A histidine sits partway along a helix of the target, among leucines and isoleucines, offering both a ring to pack against and nitrogens for hydrogen bonds. The target is a DUF4298 domain-containing protein from Jeotgalibaca dankookensis, and the binder is a 63-residue, two-helix minibinder. All structures and effects described here come from a structural model, so they are plausible predictions that no experiment has checked.

Target sequence: MDALERVKRMQGKLTQAQKTLDNFENYLKKFESEQTNIHSLIDYYGQDEWHQDRQIFNDPVLGEDPVNDLLIDNHQLTIKMLEIATKIIKNNRE

Starting binder: MTTEEKIRLLSGVAAELRRAEEEEIRKGGPYAEMRIEFLREAQEIVNRTIREIREEDRERRRQ

A model of the two together, with the target as the first chain:
Amino acid sequence: MDALERVKRMQGKLTQAQKTLDNFENYLKKFESEQTNIHSLIDYYGQDEWHQDRQIFNDPVLGEDPVNDLLIDNHQLTIKMLEIATKIIKNNRE
Amino acid sequence: MTTEEKIRLLSGVAAELRRAEEEEIRKGGPYAEMRIEFLREAQEIVNRTIREIREEDRERRRQ
Repeated sequence: MDALERVKRMQGKLTQAQKTLDNFENYLKKFESEQTNIHSLIDYYGQDEWHQDRQIFNDPVLGEDPVNDLLIDNHQLTIKMLEIATKIIKNNRE
Repeated sequence: MTTEEKIRLLSGVAAELRRAEEEEIRKGGPYAEMRIEFLREAQEIVNRTIREIREEDRERRRQ
């Protein structure tokens, strides 16, 4: 393999990896900030006001499935992130 | 990261999760049991990873 070609290939890998990390960091910030909204939904779902409001309105947030599915998805994603992070730490080269 | 550095880092994470679990137990209240179960699940993932790191290190040292 030509040395110039090798350097260009490695530079491409560096550029792509940095772009992926930058994009992921932006989504992590959004994920973290979204937890405030999720906590508000937890505090509302299945409590007194949720029960009262669903007697009057029929918006999807008053259904059992949409909020519950979101909470399950949030939990599962959080666990997946921990699984990925612990594997990366474990496999870190000495 | 060396094996020791990985274990130190992950042990710190487990300790933080344990403290959070103890706080939820003390406070109680609605949904405390669900939060406790979540924290225990997270602790198990971390502790299992620590055990795997130690086992893999023992295998490398034997070879």

Each design is compared with the reference, the best binder so far, which is initially the starting sequence. Mutations always refer to the binder.

## Design 1

What does Tyr31→Leu/Glu41→Tyr/Val46→Trp do to the starting binder?

Prediction: Binding is reduced. In the reference, loop residue Tyr31 only grazes the target, while on the second helix Glu41 hydrogen-bonds to target His75 and Val46 rests on target Leu82. The variant has no reliable pose, so contacts cannot explain the result.

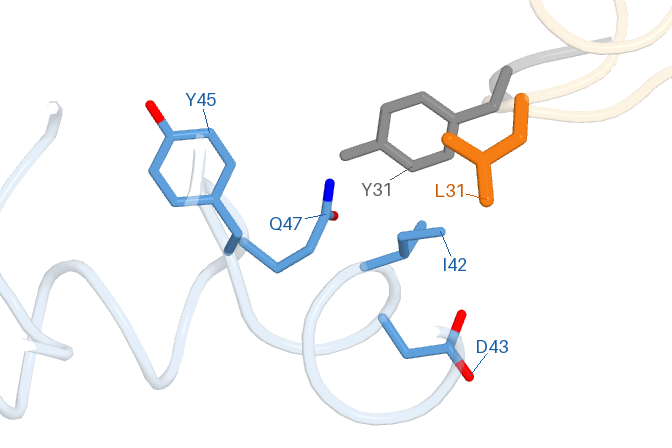
Tyr31→Leu, overlaid on the earlier pose, near target Ile42, Tyr45 and Gln47, with the old side chain gray, the new one orange and target residues blue. Each close-up shows one of several predicted models, with close polar atoms joined by dashes; the description keeps to bonds found in a majority of the models.

## Design 2

How does Tyr31→Phe/Ala42→Gln fare?

Prediction: Binding is greatly improved. Phe31 settles against target Ile42, Tyr45, Glu64, Val67, Asn68 and Leu71, a largely nonpolar patch that may suit a ring without a hydroxyl. Where Ala42 scarcely reached target Leu82, Gln42 packs against it and Thr78 and hydrogen-bonds to His75. Either mutation or both may be responsible, and this design becomes the reference.

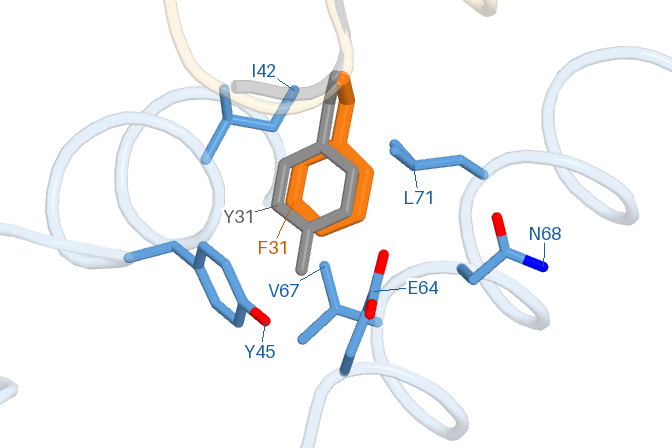
Tyr31→Phe, with the old binder overlaid on the new pose, among target Ile42, Tyr45, Val67 and Leu71.

## Design 3

What follows from Lys6→Thr/Pro30→Leu?

Prediction: The pair is expected to reduce affinity. Lys6, on the first helix, lies along target Ile89, Lys90 and Asn92 and hydrogen-bonds to the backbone of the last two. Thr6, probably too short for this, touches only target Arg93. Leu30 simply keeps the proline's contact with target Tyr45.

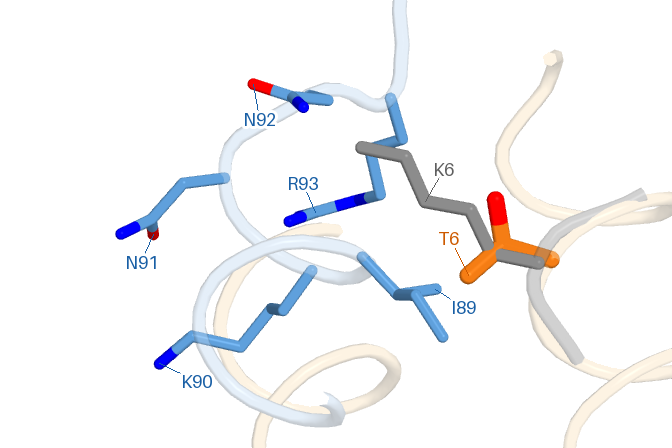
Lys6→Thr beside target Ile89, Lys90, Asn92 and Arg93.

## Design 4

And what of Ala20→Gln/Pro30→Phe/Ile45→Val?

Prediction: These mutations are expected to enhance affinity. In the loop, Phe30 reaches beyond target Tyr45 to Trp50 and Glu64, and this added aromatic packing is a plausible source of the gain. Val45 keeps the isoleucine's contacts with target Leu82 and Glu83, while position 20 stays off the interface. Binder Gln42 also gains packing against target His75 and Ile79. All three mutations pass into the new reference.

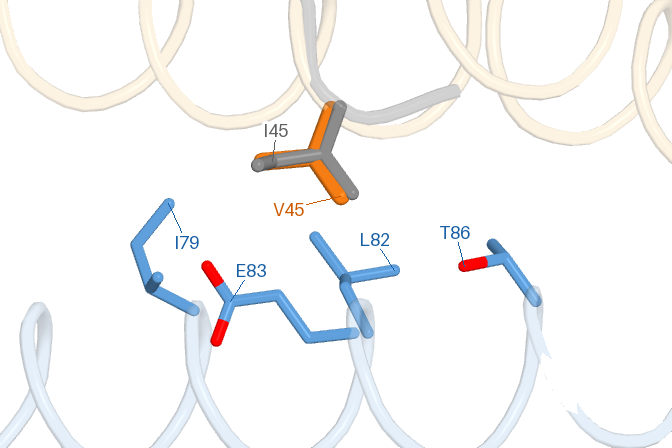
Ile45→Val near target Ile79, Leu82 and Glu83.

## Design 5

Where does Leu9→Phe/Phe38→Val lead?

Prediction: Binding is sharply reduced. Phe38, on the second helix, spans target Leu71, Ile72 and His75, but the smaller valine reaches only the histidine. Binder Glu41 also loses its hydrogen bond there. Since Phe9 touches target Ile89 just as leucine did, the missing ring at 38 is the likelier cause.

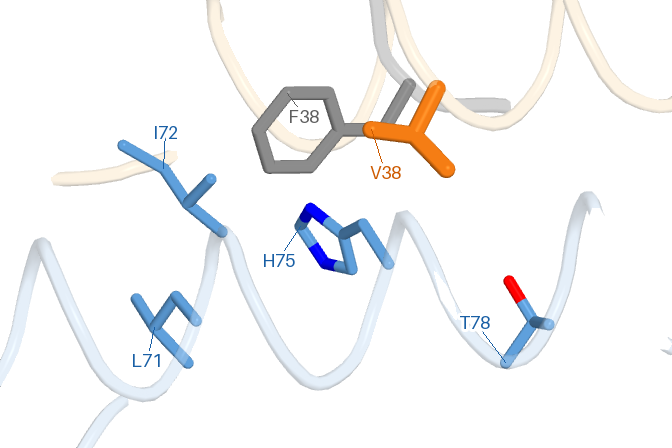
Phe38→Val facing target Leu71, Ile72 and His75.

## Design 6

What happens with Glu41→Arg/Gln42→Met?

Prediction: The combination is severely damaging. Both original side chains hydrogen-bond to target His75, and neither replacement does. Arg41 lies against target Ile79 instead, while Met42 retains only target Leu82. Nonpolar contact seems a poor substitute for the histidine's polar partners.

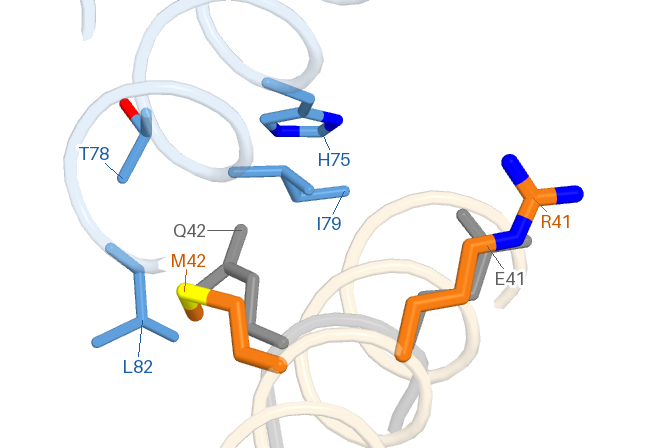
Glu41→Arg and Gln42→Met around target His75, Ile79 and Leu82.

## Design 7

How does Leu9→Pro/Arg35→Lys/Thr49→Val compare?

Prediction: Affinity is expected to fall. Pro9 gives up the leucine's contact with target Ile89, and proline tends to disturb a helix. Val49 packs against target Thr86 and Lys90 but lacks the hydroxyl that bonded to Thr86. Lys35 keeps the arginine's contact with target Ile42.

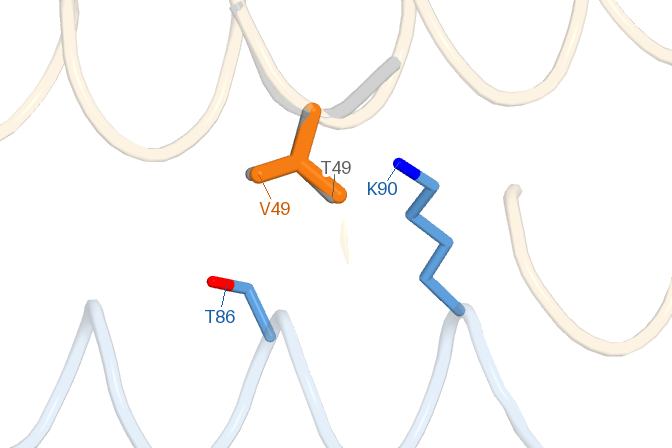
Thr49→Val beside target Thr86 and Lys90.

## Design 8

What is the effect of Lys6→Trp/Leu10→Ile/Phe38→Asn?

Prediction: Binding is greatly reduced. Trp6 touches target Thr86, Ile89 and Arg93 but makes neither of the lysine's backbone hydrogen bonds. Binder residues 9 and 10 both come away from target Ile89, and the small, polar Asn38 abandons target Leu71 and Ile72. With two regions disturbed, the blame cannot be divided.

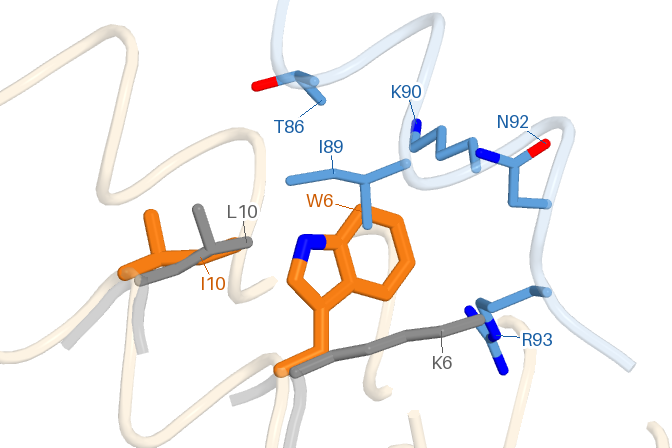
Lys6→Trp and Leu10→Ile near target Ile89, Lys90, Asn92 and Arg93.

## Design 9

What comes of Val13→Ile/Gln42→Ala/Val45→Ile?

Prediction: A large loss of affinity is expected. Ala42 cannot hydrogen-bond to target His75 and only brushes Ile79 and Leu82. Ile45 adds contact with target Ile79, and position 13 contributes little with either side chain. Isoleucine at 45 was already present in design 2, so suspicion falls mainly on losing the glutamine.

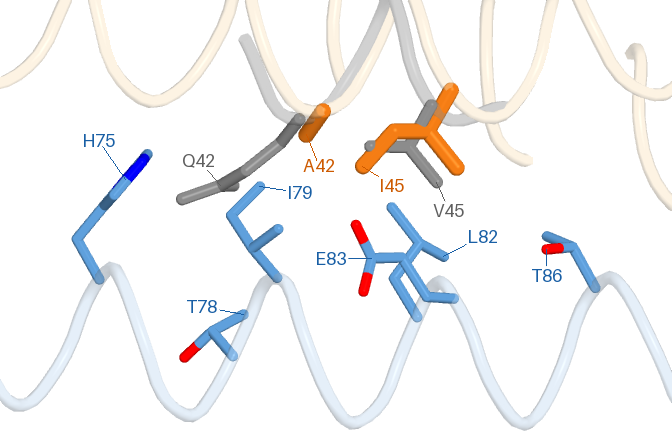
Gln42→Ala and Val45→Ile along target His75, Ile79, Leu82 and Glu83.

## Design 10

How does the binder respond to Glu41→Pro/Glu52→Arg?

Prediction: These mutations are highly damaging. Pro41 loses the hydrogen bond to target His75, and binder Gln42 loses its own, perhaps because proline distorts the helix. Farther along, Arg52 still touches target Lys90 but replaces a salt bridge with two neighboring positive charges.

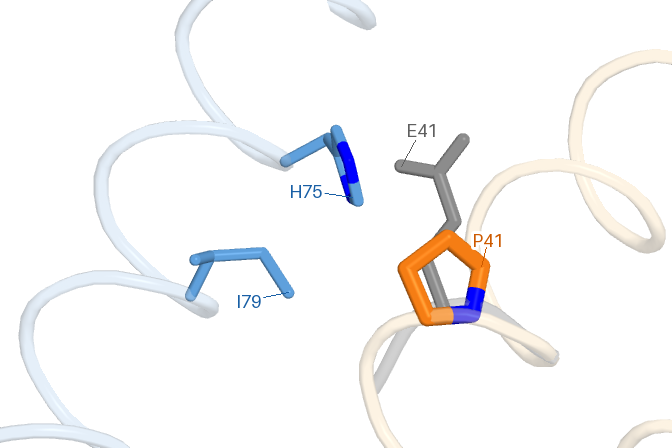
Glu41→Pro near target His75 and Ile79.

## Design 11

What about Phe31→Gln/Phe38→Tyr/Val45→Ile?

Prediction: Binding is markedly reduced. Gln31 hydrogen-bonds to the backbone of target Ile42 and Tyr45 but leaves Val67 and Leu71, and binder Phe30 loses its packing as well. Tyr38 keeps only target His75, while Ile45 adds target Ile79. The new polar bonds apparently cannot repay so much lost nonpolar contact.

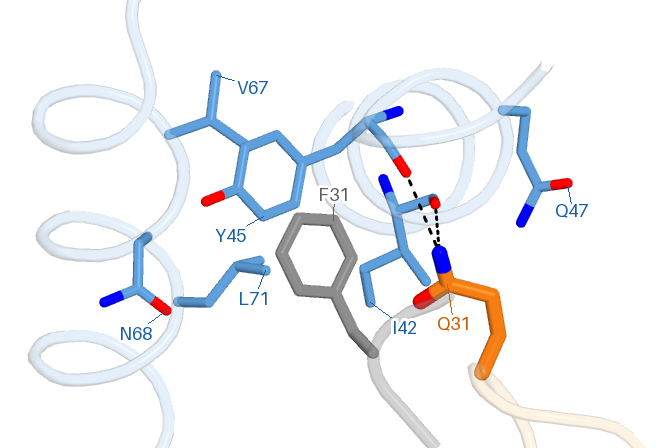
Phe31→Gln among target Ile42, Tyr45, Val67 and Leu71.

## Design 12

What does Lys6→Glu/Arg35→Lys bring?

Prediction: Affinity is expected to drop steeply. Glu6 forms a salt bridge with target Arg93, but it cannot donate the lysine's hydrogen bonds to backbone carbonyls. Binder Met1 also leaves target Asn92, and binder Leu9 leaves target Ile89. Lys35 still touches target Ile42, which points toward position 6.

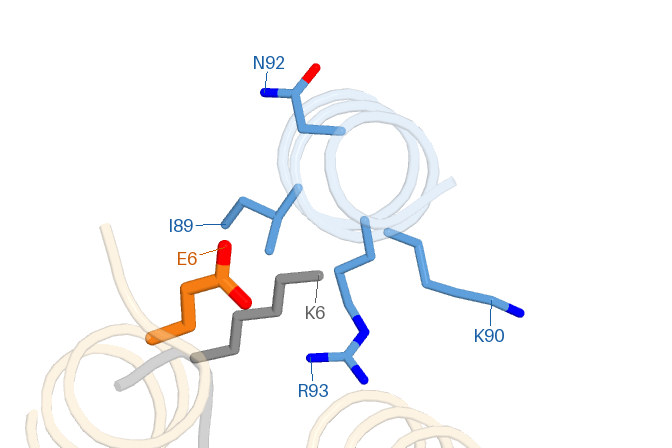
Lys6→Glu beside target Lys90, Asn92 and Arg93.

## Design 13

How does Met34→Leu/Arg35→Lys/Phe38→Leu turn out?

Prediction: The set is strongly damaging. In the reference, these positions on the second helix cover target Asn68 and Leu71 (Met34), Ile42 (Arg35), and Leu71, Ile72 and His75 (Phe38). The variant cannot be placed with confidence, so what each replacement does is unknown.

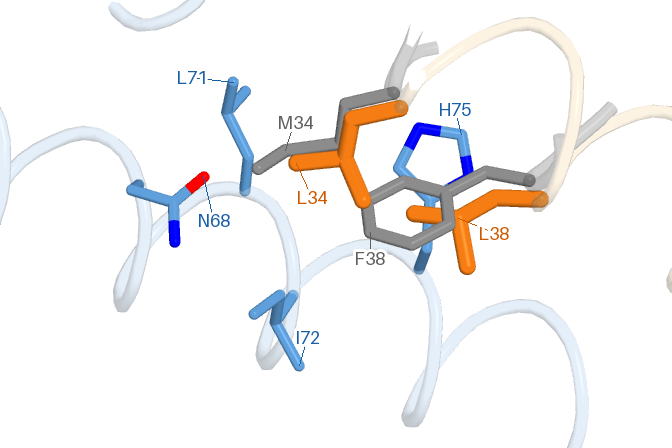
Met34→Leu and Phe38→Leu near target Asn68, Leu71, Ile72 and His75.

## Design 14

What results from Arg35→Lys/Gln42→Met/Glu56→Phe?

Prediction: Binding is heavily reduced. Met42 preserves the packing against target Thr78, Ile79 and Leu82 but loses His75, suggesting that the glutamine's amide matters as well as its length. Phe56 forfeits a salt bridge to target Lys90 and finds no lasting contact. Lys35 again stays on target Ile42.

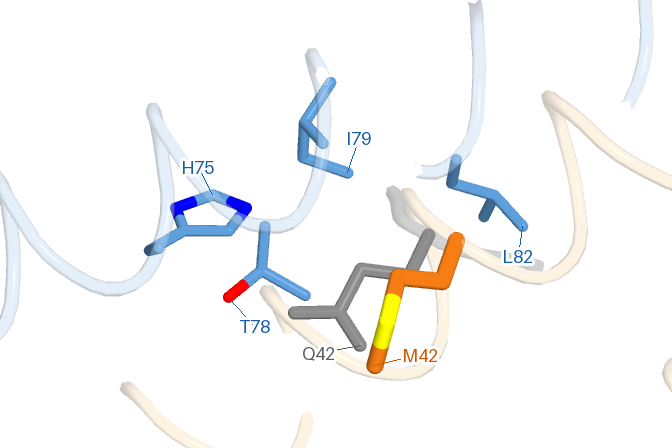
Gln42→Met facing target His75, Thr78, Ile79 and Leu82.

## Design 15

Where does Lys6→Arg/Glu41→Arg/Glu56→Ile leave the binder?

Prediction: Much weaker binding is expected. Arg6 keeps the backbone hydrogen bond to target Lys90 but not the one to Asn92. Arg41 touches target His75 without bonding to it, and Ile56 drops the salt bridge to target Lys90. Each mutation removes a polar interaction, so all may contribute.

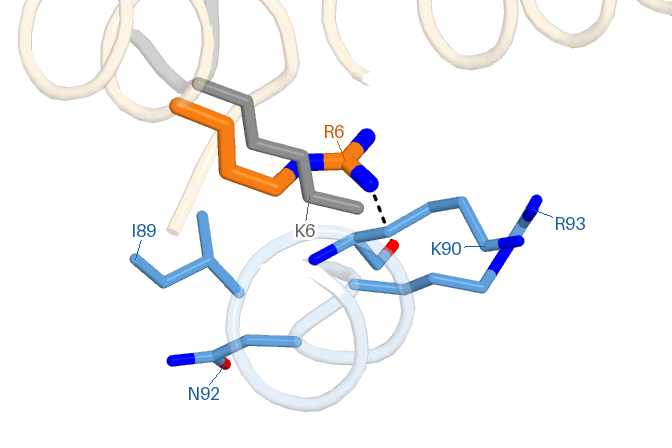
Lys6→Arg beside target Ile89, Lys90 and Asn92.

## Design 16

What changes with Met1→His/Leu10→Asn?

Prediction: The pair is very damaging. His1 still packs against and hydrogen-bonds to target Asn92, though Met1 used its backbone for that bond. Polar Asn10 hardly reaches target Ile89, and binder Leu9 loses that contact too. The breakup of this small hydrophobic cluster is a reasonable explanation.

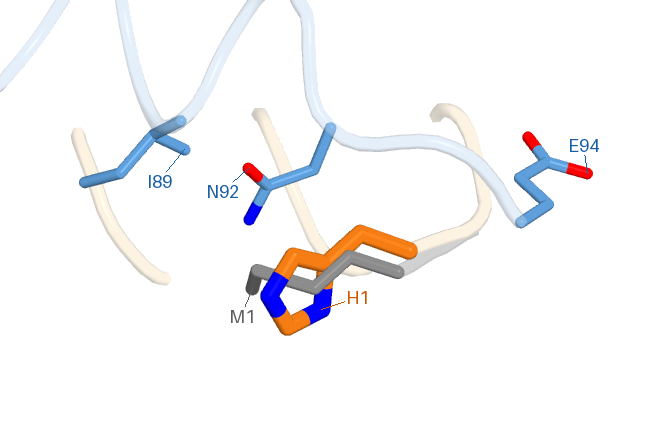
Met1→His near target Asn92 and Glu94.

## Design 17

How does Thr2→Val/Lys27→Arg/Val45→Lys perform?

Prediction: Binding is substantially reduced. Lys45 gains a salt bridge to target Glu83 and touches Ile79 but leaves Leu82, which both valine and isoleucine cover. Val2 largely loses target Glu94, while Arg27 preserves the salt bridge to target Asp43. A charge beside nonpolar surface may be costly, though these contacts only partly explain so large a loss.

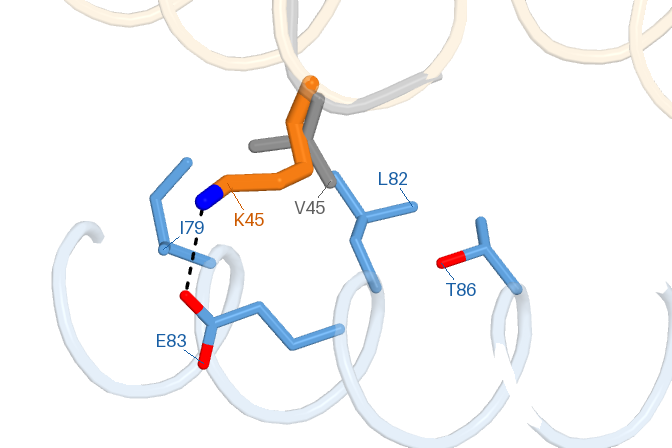
Val45→Lys near target Ile79, Leu82 and Glu83.

## Design 18

What is the outcome of Phe38→Leu/Glu41→Ser?

Prediction: The mutations are expected to reduce affinity greatly. Leu38 is hydrophobic, yet it keeps only target His75 and misses Leu71 and Ile72. Ser41 seems too short to reach the histidine, and binder Gln42 shifts its hydrogen bond to target Thr78, leaving His75 without either polar partner.

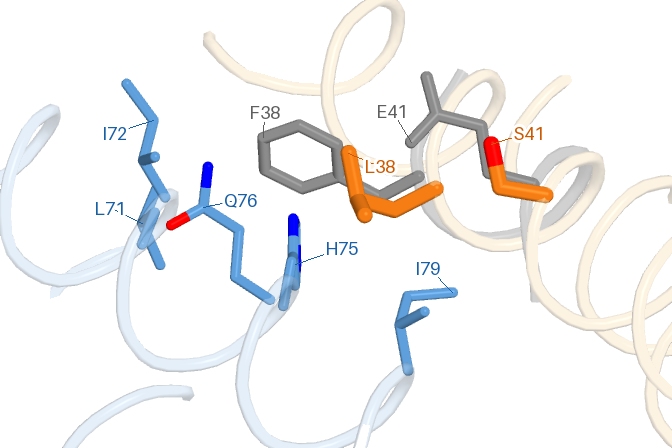
Phe38→Leu and Glu41→Ser around target Leu71, Ile72, His75 and Ile79.

## What the target wants

The best binder is design 4, which carries Ala20→Gln/Pro30→Phe/Tyr31→Phe/Ala42→Gln/Ile45→Val. Its modelled interface is confident, and its predicted binding is far better than that of the starting binder.

Final binder: MTTEEKIRLLSGVAAELRRQEEEEIRKGGFFAEMRIEFLREQQEVVNRTIREIREEDRERRRQ

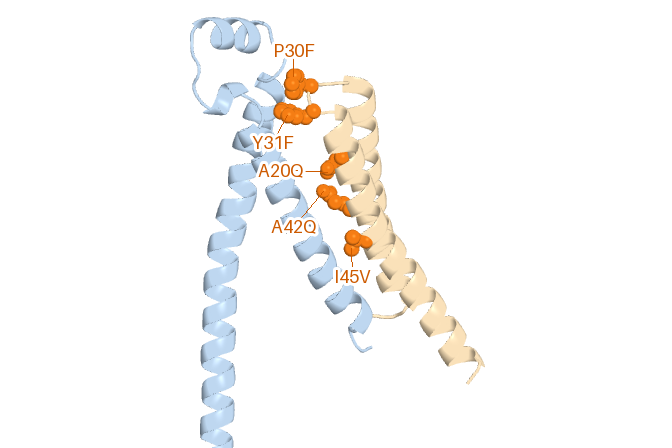
The final complex, with the target pale blue, the binder pale orange and side chains that differ from the start as orange spheres.

No mutation is tested alone, so the preferences at single positions are inferences. The predictions favor phenylalanines at binder positions 30, 31 and 38, with Met34 alongside, covering the surface formed by target Ile42, Tyr45, Trp50, Val67, Leu71 and Ile72. At the center, they favor Glu41 and Gln42 as hydrogen-bond partners for target His75, followed by a small hydrophobic residue at 45 against target Leu82 and a threonine at 49 bonded to target Thr86.

Near the target's C-terminus, the favored binder residues are Lys6 for the backbone of target Lys90 and Asn92, leucines at 9 and 10 for target Ile89, and glutamates at 52 and 56 for the charge of target Lys90.

The predictions disfavor smaller or more polar residues in place of the phenylalanines, prolines within the helices, and any loss of the bonds to target His75. They also warn against trading an established contact for a new salt bridge or hydrogen bond, since designs that gain one while shedding packing repeatedly fare worse.